# Designing an antibody Fv against a Bacillaceae MoaD/ThiS family protein

Target, a MoaD/ThiS family protein from Bacillaceae: MSVQITFSGSLVNQSTPEVWNVLEEEFESVILLLKKEKPSLYKKIIDSNGNFRSFVGVYLNGTQLEGHFKDIKLRQNDEVLFIGSVAGG

Starting Fv, with heavy and light chains each numbered sequentially: VH: EVQLVESGGGLVQPGGSLRLSCAASGYPFEYFYLHWVRQAPGKGLEWVGMIQPQNGDTRFNPNFKDRFTISADTSKNTAYLQMNSLRAEDTAVYYCATSFSSPSYLNYWGQGTLVTVSS VL: DIQMTQSPSSLSASVGDRVTITCKSSQSITDSKNGSNYLAWYQQKPGKAPKLLIYWADRLQSGVPSRFSGSGSGTDFTLTISSLQPEDFATYYCQQFRTLPLTFGQGTKVEIK

All structures and outcomes here are model predictions, not experimental measurements.

## Variant 1

Suppose light N34D were present. Would the Fv be predicted to become a poorer binder?

Result: No, a better one. In CDR-L1, N34 only grazes target loop residues Q76 and N77, whereas D34 packs against Q76 and hydrogen-bonds to it. A carboxylate is a good acceptor for a glutamine amide, which may help. Heavy F100 also gains contact with target Y59, N61 and G62. This variant becomes the parent, the design on which further changes are made and against which they are judged.

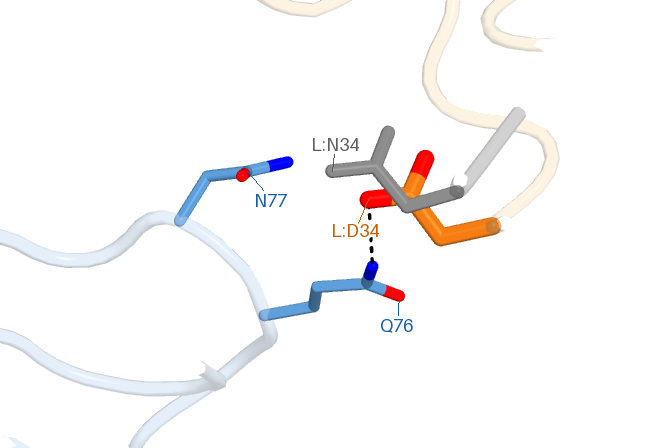
Light N34D beside target Q76 and N77, with the old side chain gray, the new one orange and target residues blue. The close-ups each come from a single predicted structure, whose polar contacts are dashed; a bond that most other predictions lack is treated as absent in the text.

## Variant 2

Could heavy P28V + heavy F100Q + light W56Q give a tighter predicted hold on the target?

Result: No, a far looser hold, with no reliable docking. In the parent, heavy P28 (CDR-H1) rests on target Y59 and I83, heavy F100 (CDR-H3) spans Y59, N61, G62, E79 and L81, and light W56 (CDR-L2) lies against N77. Trading aromatic rings for polar glutamines plausibly removes much buried surface, though no change is isolated. The parent stays.

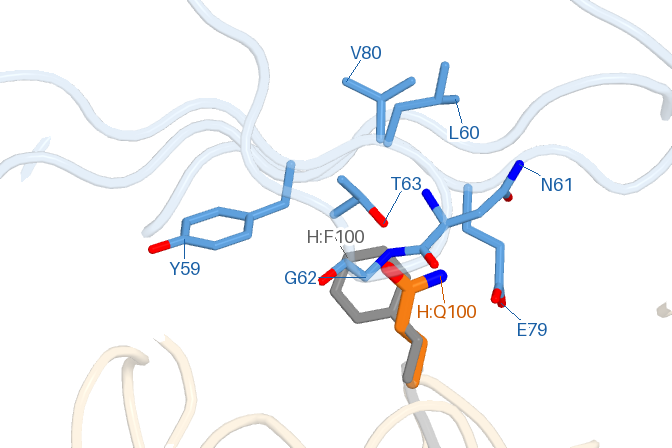
Heavy F100Q, laid onto the parent's pose, near target Y59, N61, G62 and E79.

## Variant 3

Determine whether predicted binding rises after heavy Y31I + heavy S102N + light D34G.

Result: No, it falls steeply, and the model cannot place the Fv with confidence. The changes remove the heavy Y31 ring from target S8, L81 and I83, enlarge heavy S102 at the edge of E79, and delete the light D34 side chain that bonds to Q76. Any of these could contribute, and none is kept.

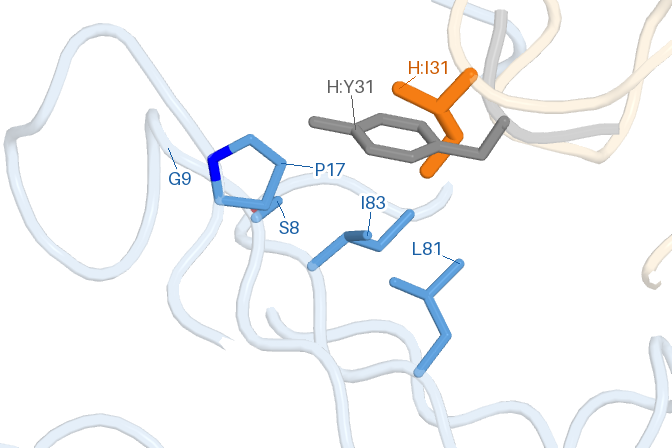
Heavy Y31I among target S8, G9, P17, L81 and I83.

## Variant 4

Classify the predicted effect of light Y55K on binding as increased, decreased or unchanged.

Result: Decreased. Either residue at this framework position merely brushes target N61. The losses appear elsewhere: heavy F100 leaves target Y59, and heavy Y108 loses its hydrogen bond to the G62 backbone. The tyrosine ring may support CDR-H3 in a way that flexible, charged lysine cannot. The parent stays.

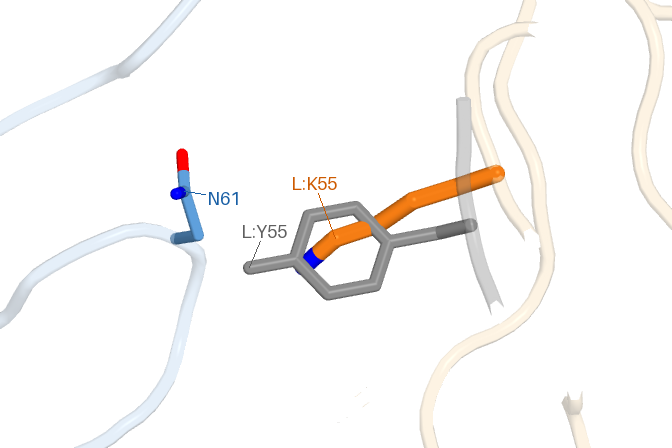
Light Y55K next to target N61.

## Variant 5

Evaluate how heavy F32L + light D34R affects predicted binding relative to the parent.

Result: It probably underperforms the parent. Heavy F32 packs on target G62, but leucine makes no lasting contact. Light R34 still packs on Q76, bonds to it through its own backbone and adds a hydrogen bond to N77. Heavy Y27 gains target Y59, G62 and L81, while heavy F100 loses Y59, E79 and L81. The new contacts apparently fail to repay the old ones, so both changes are dropped.

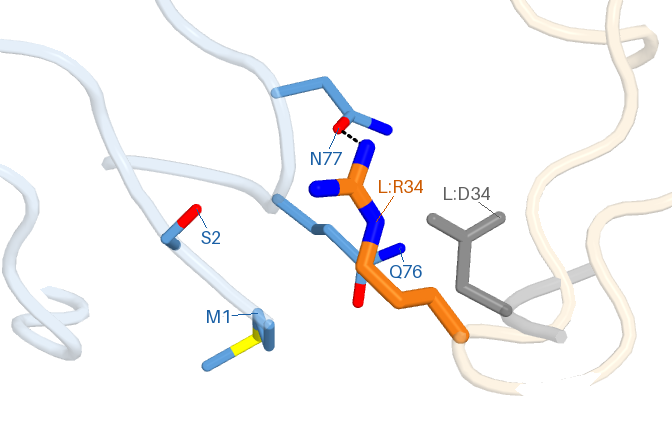
Light D34R near target M1, S2, Q76 and N77.

## Variant 6

Suppose light W56Q + light R59N were present. Would the Fv be predicted to bind more poorly?

Result: Yes, far more poorly, and its placement is uncertain. Both CDR-L2 residues face one target loop. Light W56 packs on N77, while light R59 forms a salt bridge with D78, bonds to the Q76 backbone and lies against R75 despite their like charges. Neutral amides can replace neither the broad ring nor the charge pairing, a likely cause of the loss. The parent stays.

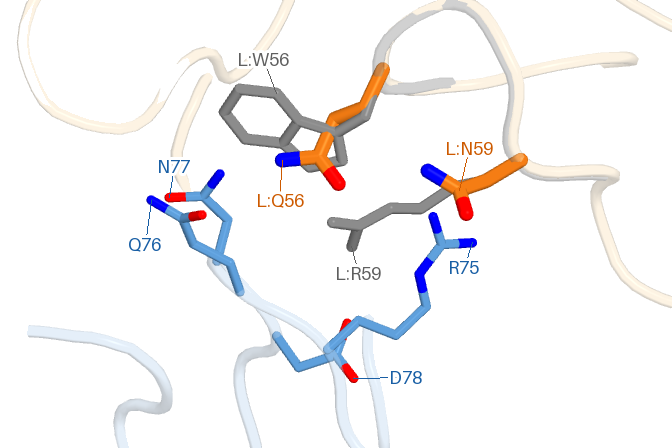
Light W56Q + light R59N, laid onto the parent's pose, beside target R75, Q76, N77 and D78.

## Variant 7

Could heavy S101T + heavy Y105S tighten the predicted hold?

Result: No, it is much looser, and no dependable pose emerges. In the parent's CDR-H3, S101 hydrogen-bonds to target E79 and Y105 only skims N61. Threonine retains the hydroxyl and the tyrosine has little contact to lose, so the contacts do not explain the drop. Neither change carries forward.

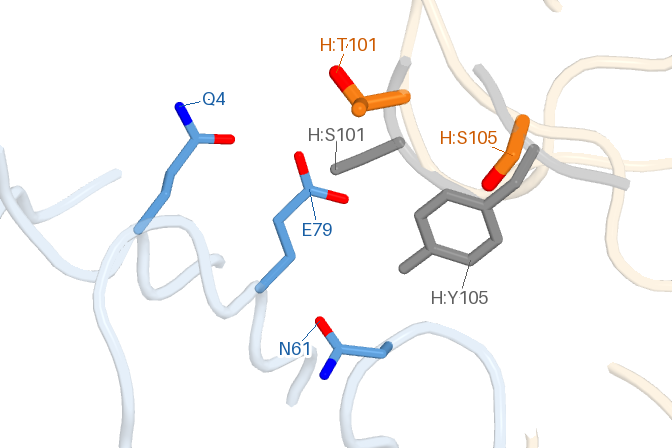
Heavy S101T + heavy Y105S near target Q4, N61 and E79.

## Variant 8

Determine whether computed binding rises after heavy S102N + light Q61S.

Result: No, it falls. Heavy S102 has a marginal contact with target E79, which asparagine loses. Light position 61, in CDR-L2, stays clear of the target either way. So small a difference leaves the cause unclear. The parent stays.

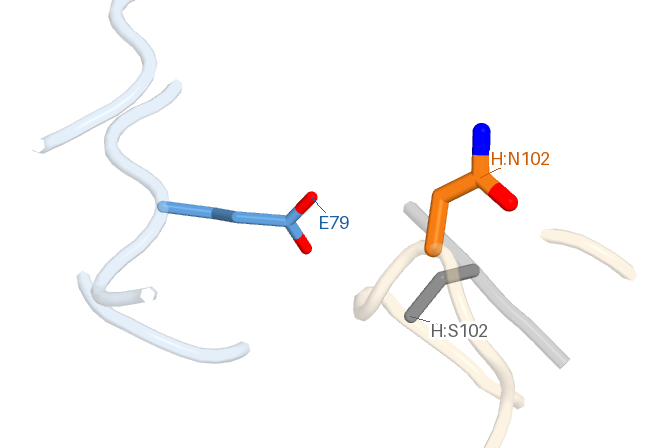
Heavy S102N beside target E79.

## Variant 9

Classify the predicted effect of heavy Y31F + light I29L + light D34N as increased, decreased or unchanged binding.

Result: Decreased. Heavy F31 keeps target S8 and I83 but loses L81, hinting that the tyrosine hydroxyl helps seat the ring. Light N34 packs on Q76 without the hydrogen bond, and light position 29 has no stable target contact before or after. The two losses cannot be weighed separately, and the parent stays.

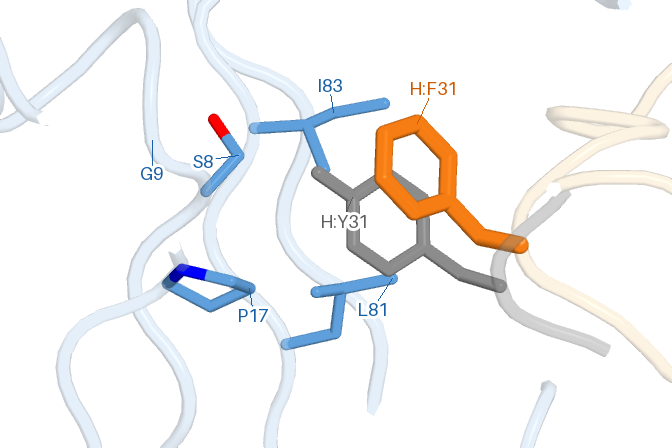
Heavy Y31F among target S8, G9, P17, L81 and I83.

## Variant 10

Evaluate the predicted binding of heavy S101T + heavy S102T + heavy N107L against the parent.

Result: It probably outperforms the parent by a wide margin. Previously, heavy S101 bonded to E79 on a target strand while S102 hardly reached it. Now each threonine bonds to E79 through both backbone and side chain, and T102 packs against it. Hydroxyls and backbone NH groups suit a carboxylate, and branched side chains may steady the loop.

Heavy position 107 only brushes target N61 and G62 as either residue. Elsewhere, heavy F100 gains V80 and heavy Q54 gains P17. Credit belongs to the set, particularly since S101T also appears in variant 7. All three changes enter the new parent.

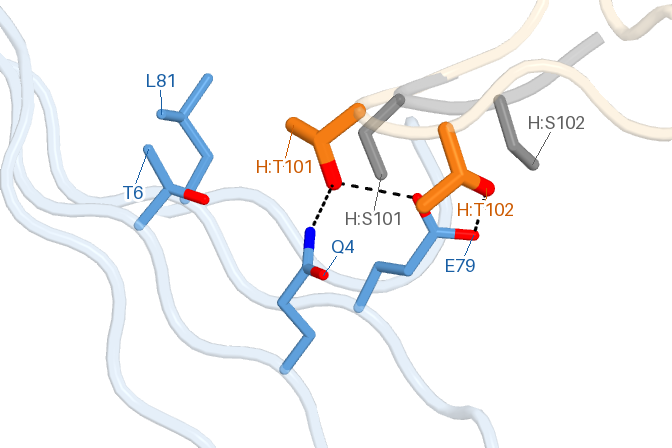
Heavy S101T + heavy S102T near target Q4, T6, E79 and L81.

## Variant 11

Suppose heavy T102H + light S36L were present. Would predicted binding be poorer?

Result: Yes, much poorer. Heavy H102 still packs on and bonds to target E79, but the backbone bonds from heavy positions 101 and 102 disappear, as do the new V80 and P17 contacts. In CDR-L1, light L36 trades serine's hydrogen bond to N77 for packing on Q76 and N77, while light D34 picks up a bond to N77. Bulkier residues may fit these polar sites badly. The parent stays.

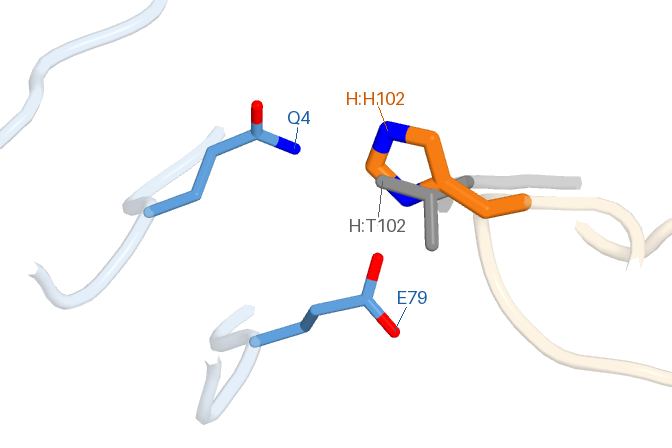
Heavy T102H beside target Q4 and E79.

## Variant 12

Could heavy L34M + heavy Q52F give a tighter modelled hold?

Result: Yes, a tighter hold. Neither position, in CDR-H1 and CDR-H2 respectively, touches the target consistently before or after, so contacts do not explain the gain. Better packing within the Fv is one possibility. This variant becomes the parent.

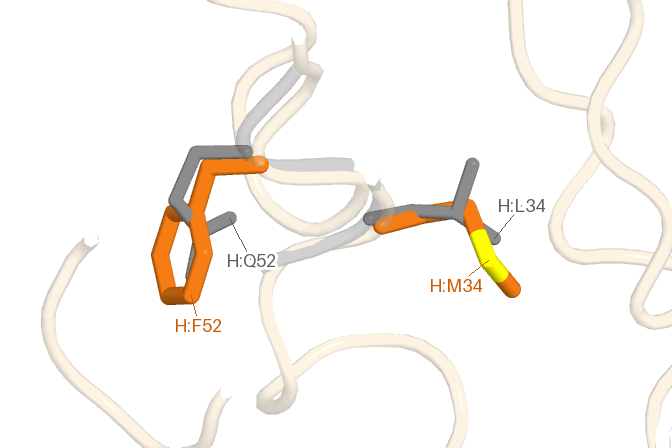
Heavy L34M + heavy Q52F, with no target residue close enough to be drawn.

## Variant 13

Determine whether predicted binding rises after heavy Q54I + heavy T101S + heavy T102S.

Result: No, it falls sharply. In this parent, heavy Q54 (CDR-H2) hydrogen-bonds to the backbone of target S15. Isoleucine cannot, and packs on P17 instead. Heavy S101 keeps only its side-chain bond to E79, and S102 lets go. Heavy L107 gains G62, but heavy F100 loses Y59, N61 and G62, suggesting a shift in CDR-H3. The parent stays.

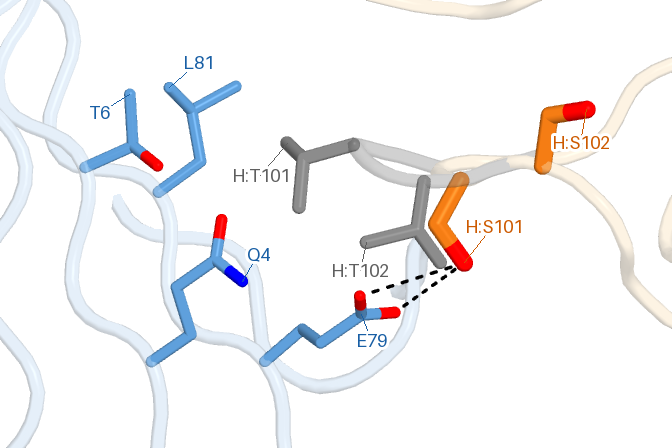
Heavy T101S + heavy T102S near target Q4, T6, E79 and L81.

## Variant 14

Classify predicted binding after heavy Q54R + heavy T102S as increased, decreased or unchanged.

Result: Greatly decreased. Heavy R54 loses the bond to target S15 and only grazes it, while heavy S102 disengages from E79. Although heavy T101 gains packing on E79, heavy Y31 loses its G9 backbone bond and P17 contact, and heavy F100 loses V80. The long, charged arginine may unsettle this edge of the interface. Neither change is kept.

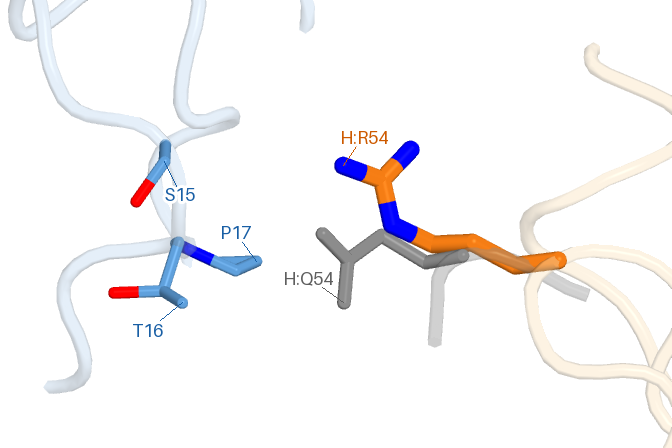
Heavy Q54R beside target S15, T16 and P17.

## Variant 15

Evaluate how heavy T102S alone affects predicted binding.

Result: It probably matches the parent. Serine gives up packing on target E79 but preserves the backbone and side-chain bonds. Heavy T101 loses its backbone bond to E79 and gains a bond to Q4. The methyl at heavy position 102 thus seems dispensable here, which points to Q54R, alone or together with the serine, as the liability in variant 14. The parent stays.

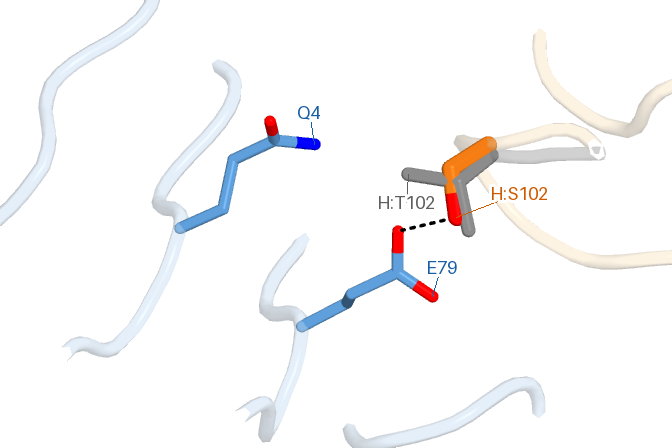
Heavy T102S beside target Q4 and E79.

## Variant 16

Suppose heavy F100L + heavy T102I + heavy Y108F were present. Would the modelled Fv be a poorer binder?

Result: Yes, a far poorer one. Heavy L100 keeps target N61, G62 and E79 but misses Y59, V80 and L81. Heavy I102 leaves E79, and heavy F108 cannot bond to the G62 backbone. Heavy Y31 also loses its G9 bond and L81 contact, and heavy Q54 its S15 bond. Keeping hydrophobic bulk seems insufficient when ring shape and hydroxyls are lost together. The parent stays.

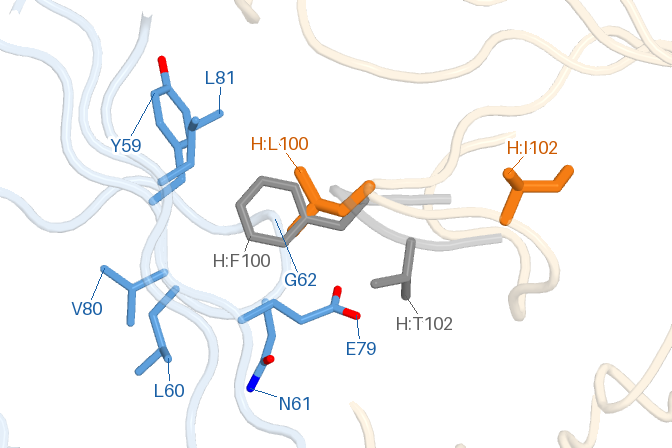
Heavy F100L + heavy T102I near target Y59, N61, G62, E79, V80 and L81.

## Variant 17

Could heavy Y105N + light D34N give a tighter predicted hold?

Result: No, the hold stays similar. Heavy N105 gives up only faint contacts with target N61 and E79. Light N34 packs on Q76 without bonding to it, and heavy L107 gains G62. Aspartate's advantage in variant 1 may depend on its surroundings, or the two changes may offset each other. The parent stays.

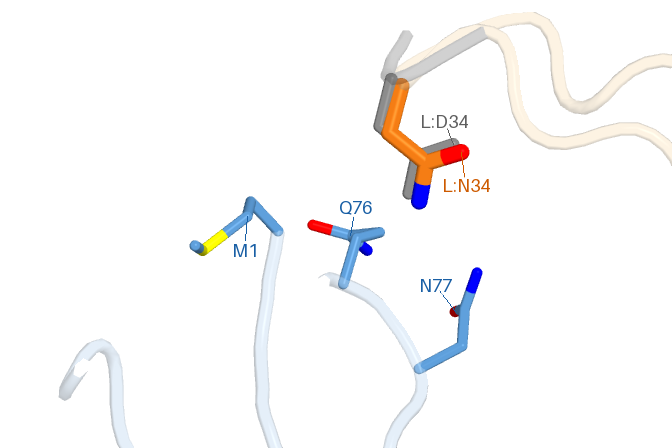
Light D34N near target M1, Q76 and N77.

## Variant 18

Determine whether predicted binding rises after heavy Y31N + light D34N + light Y55F.

Result: No, it falls. Heavy N31 keeps only target L81, losing S8, P17, I83 and the G9 backbone bond. Light F55 lacks the hydroxyl that bonds to R75 in this parent. Light N34 retains both packing and bonding with Q76 here, so the lost tyrosines are the likelier causes. The parent stays.

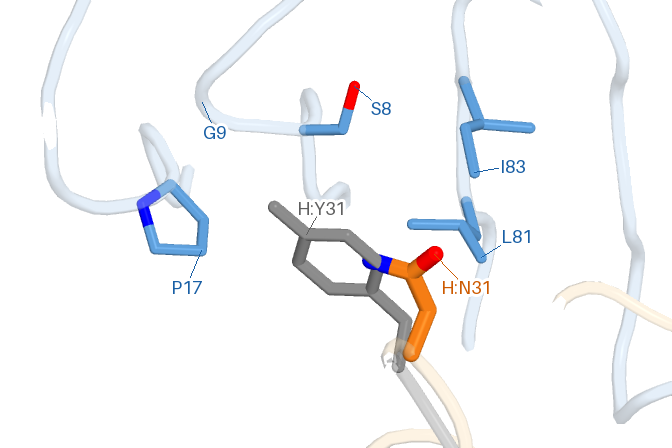
Heavy Y31N among target S8, G9, P17, L81 and I83.

## The best design and what the target wants

Variant 12 is the best design, with a confidently modelled interface and far better predicted binding than the start. It carries heavy L34M + S101T + S102T + N107L + Q52F and light N34D.

Final sequence: VH: EVQLVESGGGLVQPGGSLRLSCAASGYPFEYFYMHWVRQAPGKGLEWVGMIFPQNGDTRFNPNFKDRFTISADTSKNTAYLQMNSLRAEDTAVYYCATSFTTPSYLLYWGQGTLVTVSS VL: DIQMTQSPSSLSASVGDRVTITCKSSQSITDSKDGSNYLAWYQQKPGKAPKLLIYWADRLQSGVPSRFSGSGSGTDFTLTISSLQPEDFATYYCQQFRTLPLTFGQGTKVEIK

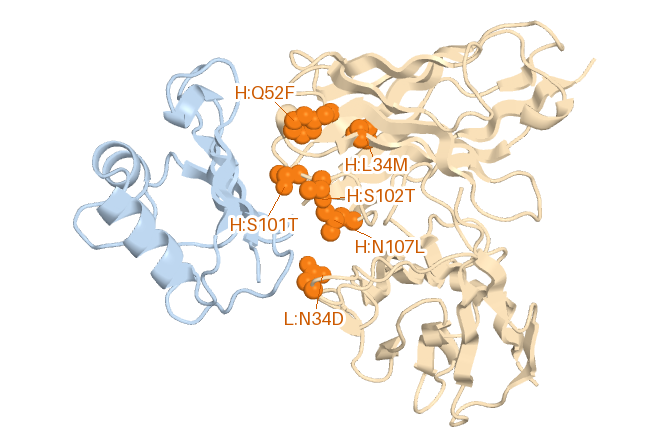
The final complex, with the target pale blue, the Fv pale orange and side chains that differ from the start as orange spheres.

The predictions favor ring-shaped side chains over the target's strand surface around Y59, L81 and I83 and the adjoining G62 loop. Heavy F100 and Y31 cover most of it, flanked by heavy P28 and F32. At target E79, they favor small hydroxyl residues at heavy 101 and 102, with threonine at both or serine at 102.

Along the rim, they favor hydrogen bonds to exposed target backbone, from heavy Y31 to G9, heavy Q54 to S15 and heavy Y108 to G62. The target loop from R75 to D78 suits light Y55, W56 and R59, with small polar residues at light 34 and 36. Away from the target, heavy M34 and F52 help as a pair.

The predictions argue against lysine at light 55, arginine at heavy 54, larger residues at heavy 102, and replacing the contacting aromatics or light R59. Most of these warnings come from combined changes, so they are less certain for any single position.